The target is a DUF1569 domain-containing protein from an Acidobacteriota bacterium.

Target sequence: MKSLRDHATRQLIKQRLAGLTAEARPLWGKMDAAQMVCHLTDGILMASGDRPIDDRSDLVSRTVGKFMVLYVINIPKDVPTPSGLDQMQDGTRPGEFDADVRRLFDEMDRLSQLPDDHSWGSHPYFGPMSAREWKILGYKHMDHHLRQFGL

Its site is a largely hydrophobic helical stretch that includes Leu59, Val60, Thr63, Val64, Gly65, Phe67, Met68, Tyr71 and Val72. Arg132 and Glu133 sit nearby on another helix. The binder is a 66-residue minibinder with three helices.

Starting binder: MSKKKKLVIRLLLAALPYLDPEEREPAKEVIRELLESDSSDEEVDEGAEPFIAFFAEWIEEKKEEQ

Folding the sequences together gives this model.
């Protein structure tokens, strides 16, 4: 199971992101490359609790749904996104592209260094998440959007 | 316990042999959580519907891979 806990996994993600240009076009969806970089950082900050997102989970989404996405399936294309994580709504807007990429790298590494008993954020669909679950989902989220851009 | 909640639990139990070893404890935790919950039948039935067909299909796919 790949996870942002692992240094080698984070290095491979960074290498894939090094192939991204500000002009890159997605294979699906409406985000441009600059918005995608900000979206990934917003997801990391949601995990760490620095960008809280309302918990809209129910019993099934936080049990069965979470298990499915962590262990059984890939993240579906075109998943509905809460406004606070949606770059077309309230998601963080792009600044300078290279600075945004550097910030993403720094936040990915910072997340990996947080202790297991850190006060982790809740996921809008999966509710409370452990450090292990967040780091697994964090990898899957990175991989999903890199694939969205052919990387 | 709702009919669809019972069915989801049965599907998770049937899935256990096809999961990697490190995934089995999380699956058992989900089963335990579902068994202990007091959620309304309406809430569970609405949320469970998409997963029932998908899980059943996934299990059959794993059987064919064996």
């Amino acid at each position: 199971m790949k996870s942002l806990r692992d240094h080698a996994t984070r290095q491979l993600i960074k290498q894939r992101l090094a192939g991204l240009t500000a002009e890159a076009r997605p294979l699906w969806g409406k985000m441009d490359a600059a918005q995608m970089v900000c979206h990934l950082t917003d997801g990391i900050l949601m995990a760490s609790g620095d960008r809280p997102i309302d918990d809209r989970s129910d019993l099934v989404s936080r049990t069965v749904g979470k298990f499915m996405v962590l262990y059984v399936i890939n993240i579906p294309k075109d998943v509905p996104t809460p406004s606070g994580l949606d770059q077309m709504q309230d998601g963080t807007r792009p600044g300078e592209f290279d600075a945004d990429v550097r910030r993403l790298f720094d936040e990915m590494d910072r997340l990996s260094q947080l202790p297991d008993d850190h006060s982790w954020g809740s996921h809008p669909y999966f509710g409370p998440m452990s450090a292990r679950e967040w780091k697994i989902l964090g990898y899957k989220h990175m991989d999903h959007h890199l694939r969205q851009f052919g990387l | 316990m709702s009919k669809k909640k019972k069915l989801v639990i049965r599907l998770l139990l049937a899935a256990l042999p096809y999961l990697d070893p490190e995934e089995r404890e999380p699956a058992k935790e989900v089963i335990r959580e579902l068994l202990e919950s007091d959620s309304s039948d309406e809430e569970v039935d609405e949320g469970a519907e998409p997963f029932i067909a998908f899980f059943a299909e996934w299990i059959e796919e794993k059987k064919e891979e064996q």

All structures here, and every verdict on whether binding rises, falls or holds, come from computation rather than measurement. Each mutant is built on the best design so far, called the reference, and compared with it.

## Mutant 1: G47I

Q: Gly47, in the binder's third helix, only grazes the target's Val60. Is the G47I mutant predicted to bind worse than the reference?

A: Yes, far worse, and the edit is dropped. The model cannot place this mutant on the target with confidence. Glycine has no side chain, so a branched isoleucine may demand room that the complex lacks.

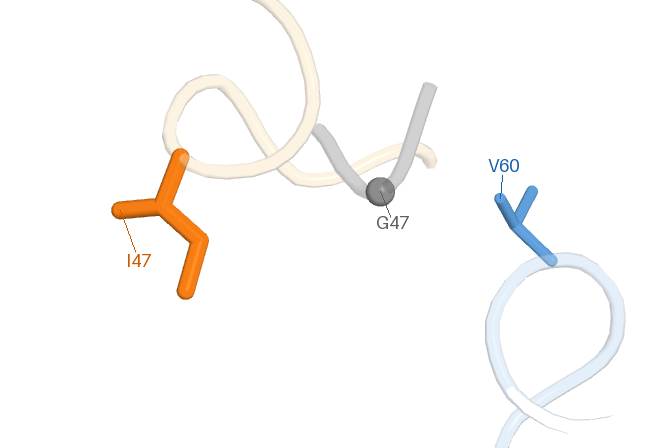
G47I laid onto the reference pose near the target's Val60, with the old residue in gray, the new side chain in orange and the target in blue. Each close-up shows one of several predicted models, with close polar atoms joined by dashes; the text goes by what most predictions agree on, which may be fewer bonds.

## Mutant 2: P26A+L34E

Q: In the binder's second helix, Pro26 rests against the target's Phe67 and Tyr71, and Leu34 against Leu59. Compare P26A+L34E with the reference: which is predicted to bind more tightly?

A: The reference, which stays. No reliable pose emerges for the mutant. Alanine offers the aromatic rings less surface, and glutamate puts a charge beside a leucine, so either edit could be responsible.

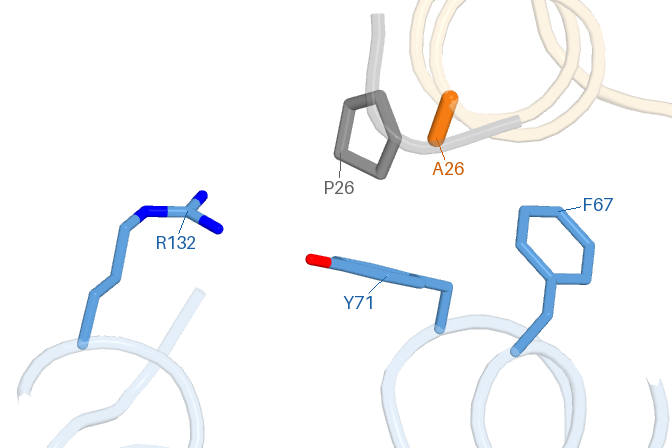
P26A, with the target's Phe67, Tyr71 and Arg132.

## Mutant 3: S39V+W58L

Q: The binder's Ser39, in a loop, touches the target's Leu59, while Trp58 in the third helix lies against Val72. Does S39V+W58L help or hurt predicted binding?

A: It hurts badly and is discarded, with the binder's placement left uncertain. Valine may suit the loop poorly, or leucine may fail to replace tryptophan's broad ring. The pair does not separate these possibilities.

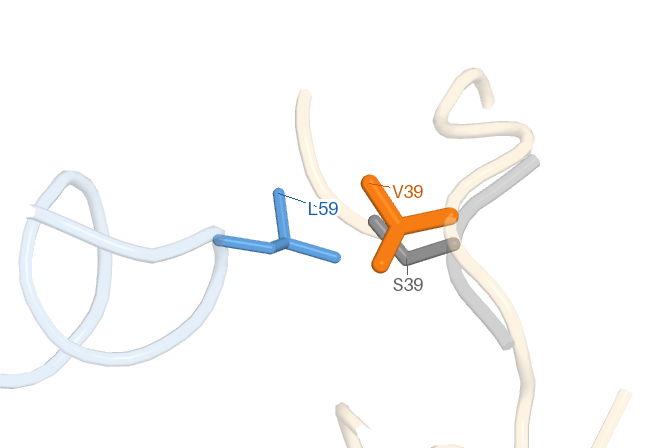
S39V beside the target's Leu59.

## Mutant 4: F54I

Q: Phe54, in the binder's third helix, contacts the target's Met68 and Ile73. What would you expect from F54I?

A: Expect stronger binding, and F54I enters the reference. Ile54 only brushes those residues, but the binder's Leu34 now reaches the target's Val64. A smaller hydrophobic side chain here may let the helices settle better elsewhere.

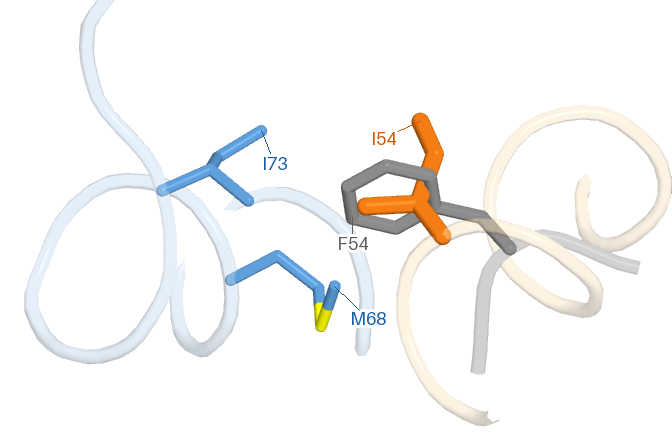
F54I, with the target's Met68 and Ile73.

## Mutant 5: D45S

Q: Asp45, in the binder's third helix, makes no lasting contact with the target. Can D45S out-bind the reference in the prediction?

A: No, it falls short and is set aside. Ser45 also stays clear of the target, yet other contacts change. The binder's Glu23 gains a salt bridge to Arg132, among other additions, while Pro26 loses Phe67, and Val30 and Leu34 lose Val64. The effect appears indirect, perhaps through the binder's own fold.

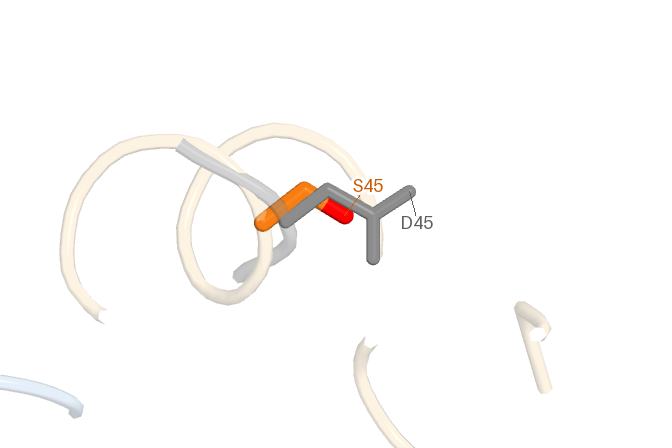
D45S, with no target residue close enough to draw.

## Mutant 6: E33K+S39F

Q: The binder's Glu33, in the second helix, leans on the target's Thr63, and Ser39 now just skims Leu59. Could you check whether E33K+S39F gives the target a stronger predicted partner?

A: No, a much weaker one, without a dependable pose, so the reference stands. Lysine reverses a charge near the target's Arg62, and phenylalanine may crowd the loop. Both Ser39 replacements fare badly, but each comes with a second edit.

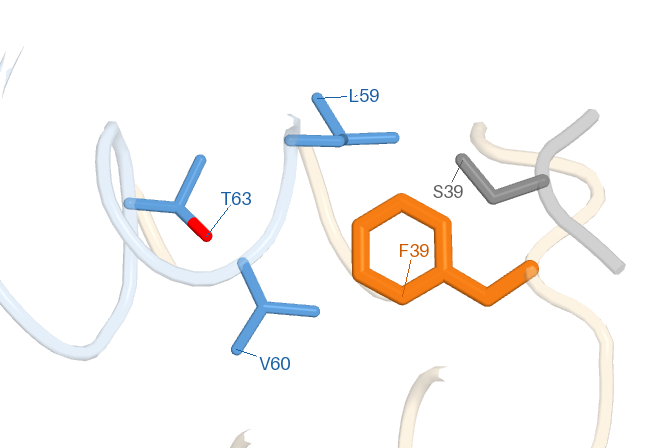
S39F, with the target's Leu59, Val60 and Thr63.

## Mutant 7: E23K+F51Y

Q: The binder's Glu23, early in the second helix, touches the target's Tyr71. Phe51, in the third, covers Val64, Gly65 and Met68. Is E23K+F51Y predicted to bind worse?

A: No, about equally, and the reference is unchanged. Lys23 keeps Tyr71, hydrogen-bonds to its backbone and reaches Met1. Tyr51 keeps the ring's contacts, adds Val60 and hydrogen-bonds to the target's Tyr125. These additions may be worth little, or the edits may cancel.

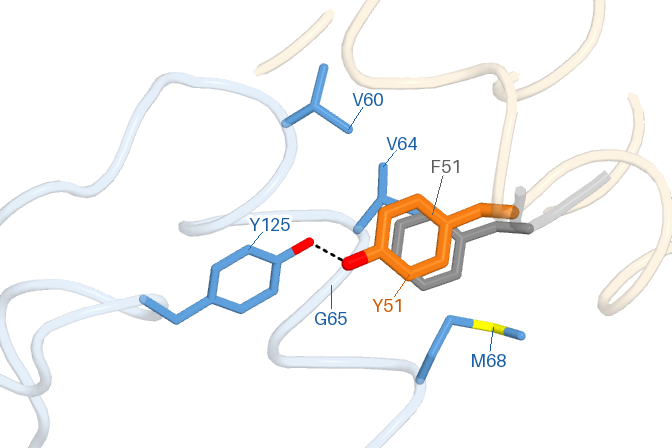
F51Y, with the target's Val60, Val64, Gly65, Met68 and Tyr125.

## Mutant 8: G47I

Q: With Ile54 now in the binder, Gly47 still grazes the target's Val60. Which is predicted to bind more tightly, G47I or the reference?

A: The reference, by a wide margin, so glycine stays. The mutant's pose is again unresolved. Shrinking residue 54 does not seem to make room for isoleucine at 47.

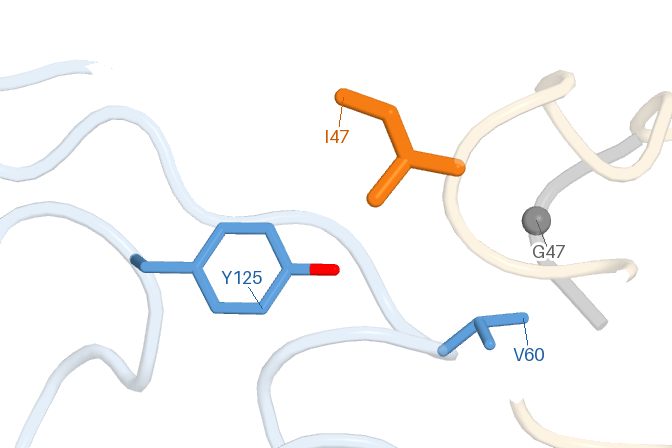
G47I laid onto the reference pose, with the target's Val60 and Tyr125.

## Mutant 9: V30A+E43Q

Q: Val30, in the binder's second helix, meets the target's Thr63, Val64 and Phe67. Glu43, in the third, lies at the edge of contact with Asp58. Does V30A+E43Q help or hurt predicted binding?

A: It hurts, and the pair is not kept. Ala30 retains only Thr63, and the binder's Leu34 loses Val64. Gln43 remains marginal to Asp58, so removing a like charge brings no visible reward. Lost packing could explain the result, but neither edit is isolated.

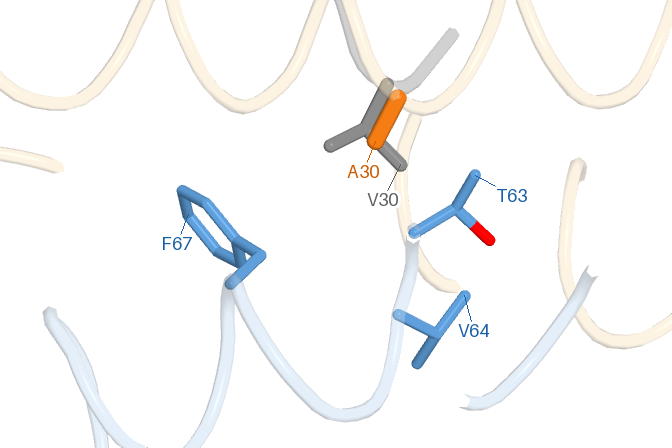
V30A, with the target's Thr63, Val64 and Phe67.

## Mutant 10: E23Q+G47H

Q: The binder's Glu23 sits against the target's Tyr71, and Gly47 close to Val60. What would you expect from E23Q+G47H?

A: Expect weaker binding, so the reference remains. Gln23 keeps Tyr71 and hydrogen-bonds to its backbone, but the binder shifts, leaving His47 faintly touching Arg56. The binder's Val30 loses Phe67, and Leu34 and Phe51 lose Val64. This fits the idea that bulk at 47 displaces the binder, although E23Q may contribute.

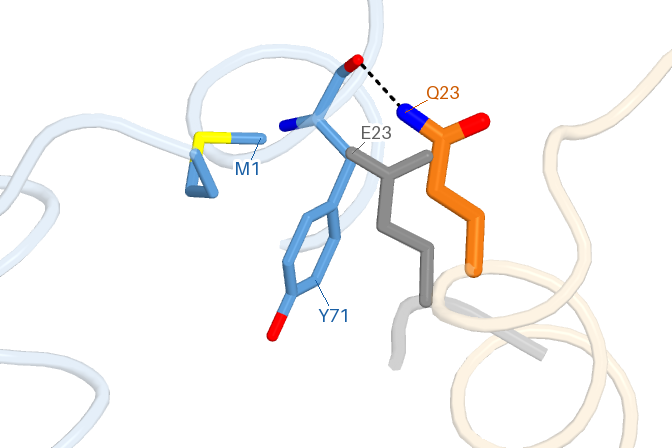
E23Q, with the target's Met1 and Tyr71.

## Mutant 11: P26V

Q: The binder's Pro26 nestles against the target's Phe67 and Tyr71. Can P26V out-bind the reference in the prediction?

A: No, it binds less well in the model, and proline stays. Val26 holds Phe67 but loses Tyr71, and the binder's Val30 loses Val64. Valine is similar in size, so proline's ring shape or backbone constraint may be what matters.

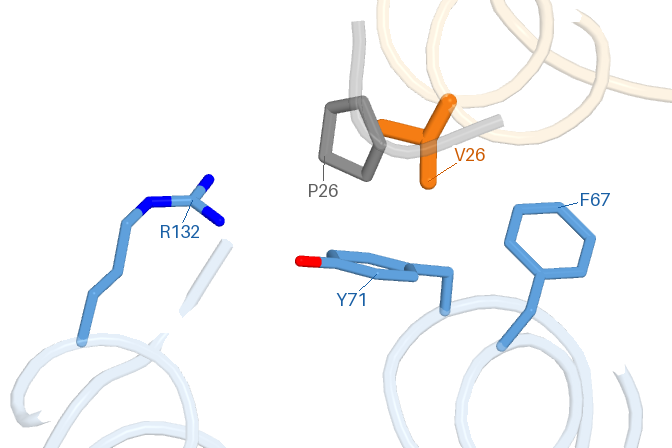
P26V, with the target's Phe67, Tyr71 and Arg132.

## Mutant 12: K5R+F51Y

Q: Lys5, in the binder's first helix, has no persistent target contact, while Phe51 covers the target's Val64, Gly65 and Met68. Does K5R+F51Y give the target a stronger predicted partner?

A: Yes, a stronger one, and both edits enter the reference. Tyr51 preserves the packing and hydrogen-bonds to the target's Tyr125, while Arg5 stays off the interface. That bond may help, but it also appears in the tied E23K+F51Y mutant, so tyrosine cannot take sole credit.

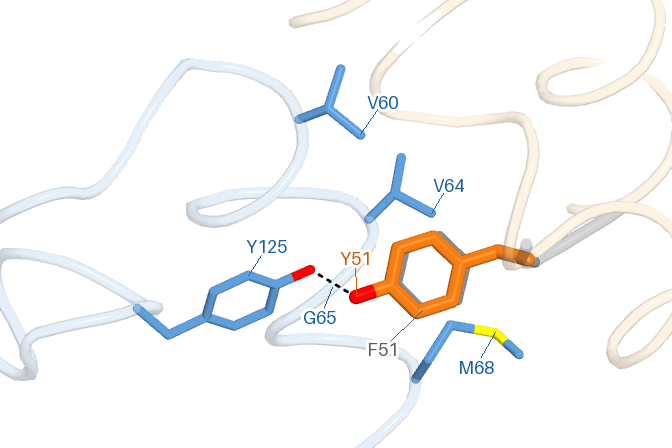
F51Y among the target's Val60, Val64, Gly65, Met68 and Tyr125.

## Mutant 13: G47I

Q: The binder now carries Arg5, Tyr51 and Ile54, with Gly47 still skimming the target's Val60. Is G47I predicted to bind worse here?

A: Yes, far worse, again without a trustworthy pose, and it is dropped. The same result across different backgrounds suggests that the space at 47 is inherently tight.

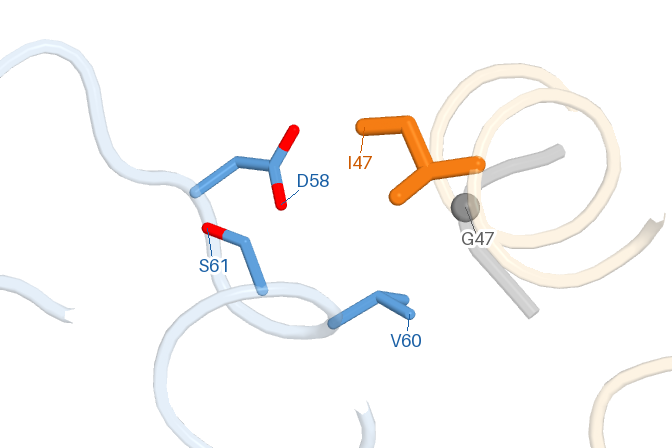
G47I near the target's Asp58, Val60 and Ser61.

## Mutant 14: V30A

Q: The binder's Val30 contacts the target's Thr63, Val64 and Phe67. Compare V30A alone with the reference: which is predicted to bind more tightly?

A: The V30A mutant, which becomes the reference. Ala30 keeps only Thr63, and the contacts around it rearrange. The binder's Pro26 leaves Phe67 and Tyr71, and Ala27 leaves Phe67. In exchange, Ala15 reaches Phe67, Glu23 meets Arg132, and Asp20 forms a salt bridge with that arginine.

The smaller side chain may allow a better seating. The earlier loss with V30A+E43Q could then reflect either E43Q or the absence of Arg5 and Tyr51.

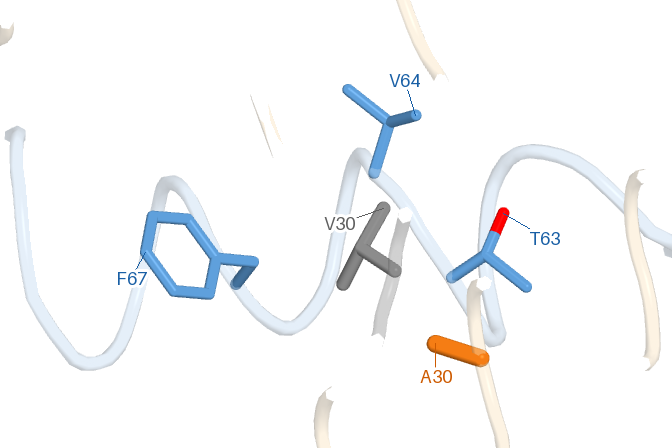
V30A beside the target's Thr63, Val64 and Phe67.

## Mutant 15: P26R

Q: The binder's Pro26 now makes only glancing contact with the target's Glu133. Does P26R help or hurt predicted binding?

A: It hurts severely and is discarded. Arg26 lies against Glu133, but no salt bridge appears despite the opposite charges. That contact does not explain the loss. As with valine, the cost may lie in giving up proline's shaping of the early second helix.

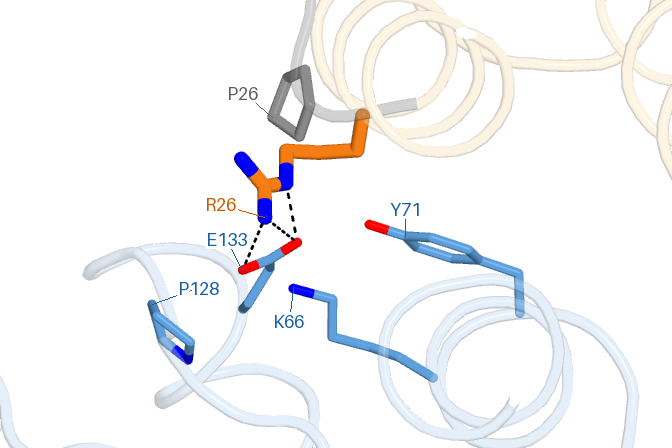
P26R, with the target's Lys66, Tyr71, Pro128 and Glu133.

## Mutant 16: A48V+Y51F

Q: In the binder's third helix, Ala48 scarcely reaches the target's Val60. Tyr51 covers Val64, Gly65 and Met68, now without its Tyr125 hydrogen bond. What would you expect from A48V+Y51F?

A: Expect stronger binding, and both edits are carried forward. Val48 fits against Val60 and Val64, Phe51 keeps the ring's contacts, and the binder's Ala27 regains Phe67. Valine plausibly fills a hydrophobic gap, though removing an unpaired hydroxyl at 51 could also help.

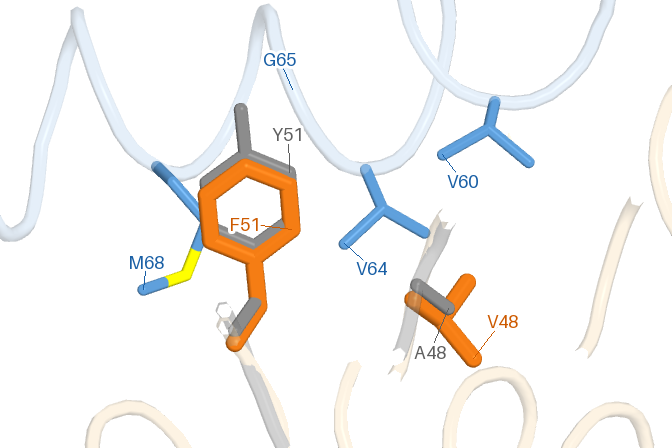
A48V+Y51F, with the target's Val60, Val64, Gly65 and Met68.

## Mutant 17: E23Q

Q: The binder's Glu23 now touches the target's Tyr71 and forms a salt bridge with Arg132. Can E23Q out-bind the reference in the prediction?

A: No, it falls short, and glutamate stays. Gln23 touches both residues but cannot form the salt bridge. The binder's Ala27 also loses Phe67, and Glu33 loses Arg62. With side-chain size nearly unchanged, the missing charge is the likely cause.

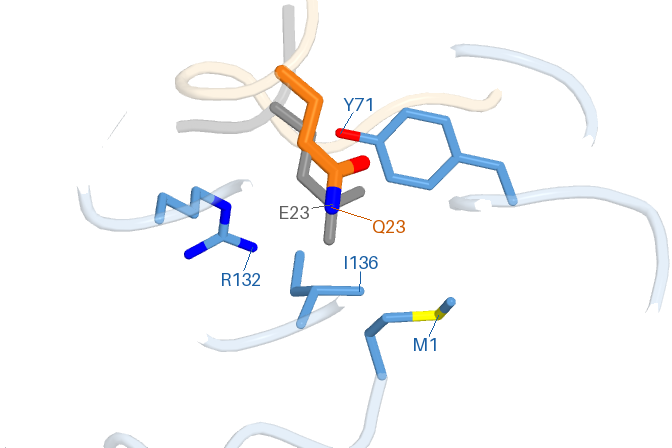
E23Q, with the target's Met1, Tyr71, Arg132 and Ile136.

## What the target wants

The best design overall is mutant 16, which differs from the start by K5R+V30A+A48V+F54I. It is predicted to bind far better than the starting binder, with a confidently modelled interface.

Final binder: MSKKRKLVIRLLLAALPYLDPEEREPAKEAIRELLESDSSDEEVDEGVEPFIAIFAEWIEEKKEEQ

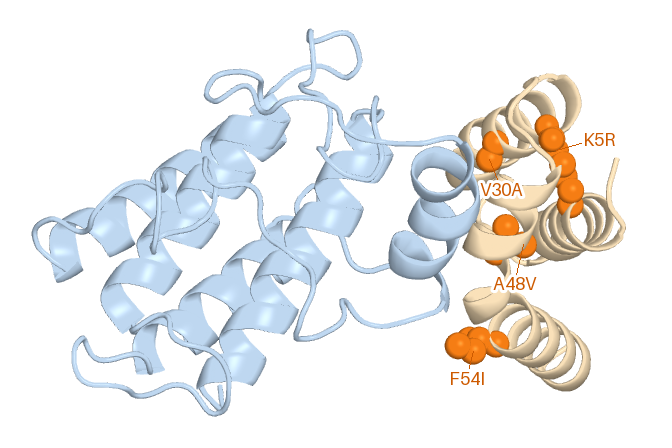
The final complex, with the target in pale blue, the binder in pale orange and the side chains that differ from the start as orange spheres.

The predictions favor hydrophobic cover along the target's helix. The binder's Val44 and Val48 meet Val60, an aromatic ring at 51 spans Val64, Gly65 and Met68, and Ile54 and Phe55 also touch Met68. The target's Phe67 is surrounded by Leu12, Ala15, Leu19, Ala27, Phe55 and Trp58, while Leu34, Ser37 and Ser39 line Leu59. Many of these binder positions are never varied alone, so their roles are inferred from the model.

At the edges, the predictions favor acidic binder residues: Asp20 and Glu23 pair with the target's Arg132, and Glu33 with Arg62. They also favor smaller side chains in places, with isoleucine over phenylalanine at 54 and, in the later background, alanine over valine at 30.

They disfavor bulk at the binder's Gly47, replacing Pro26, changing Asp45 to serine, and neutralizing Glu23 once it pairs with Arg132. Larger hydrophobic residues at 39 are suspect, though seen only in paired edits.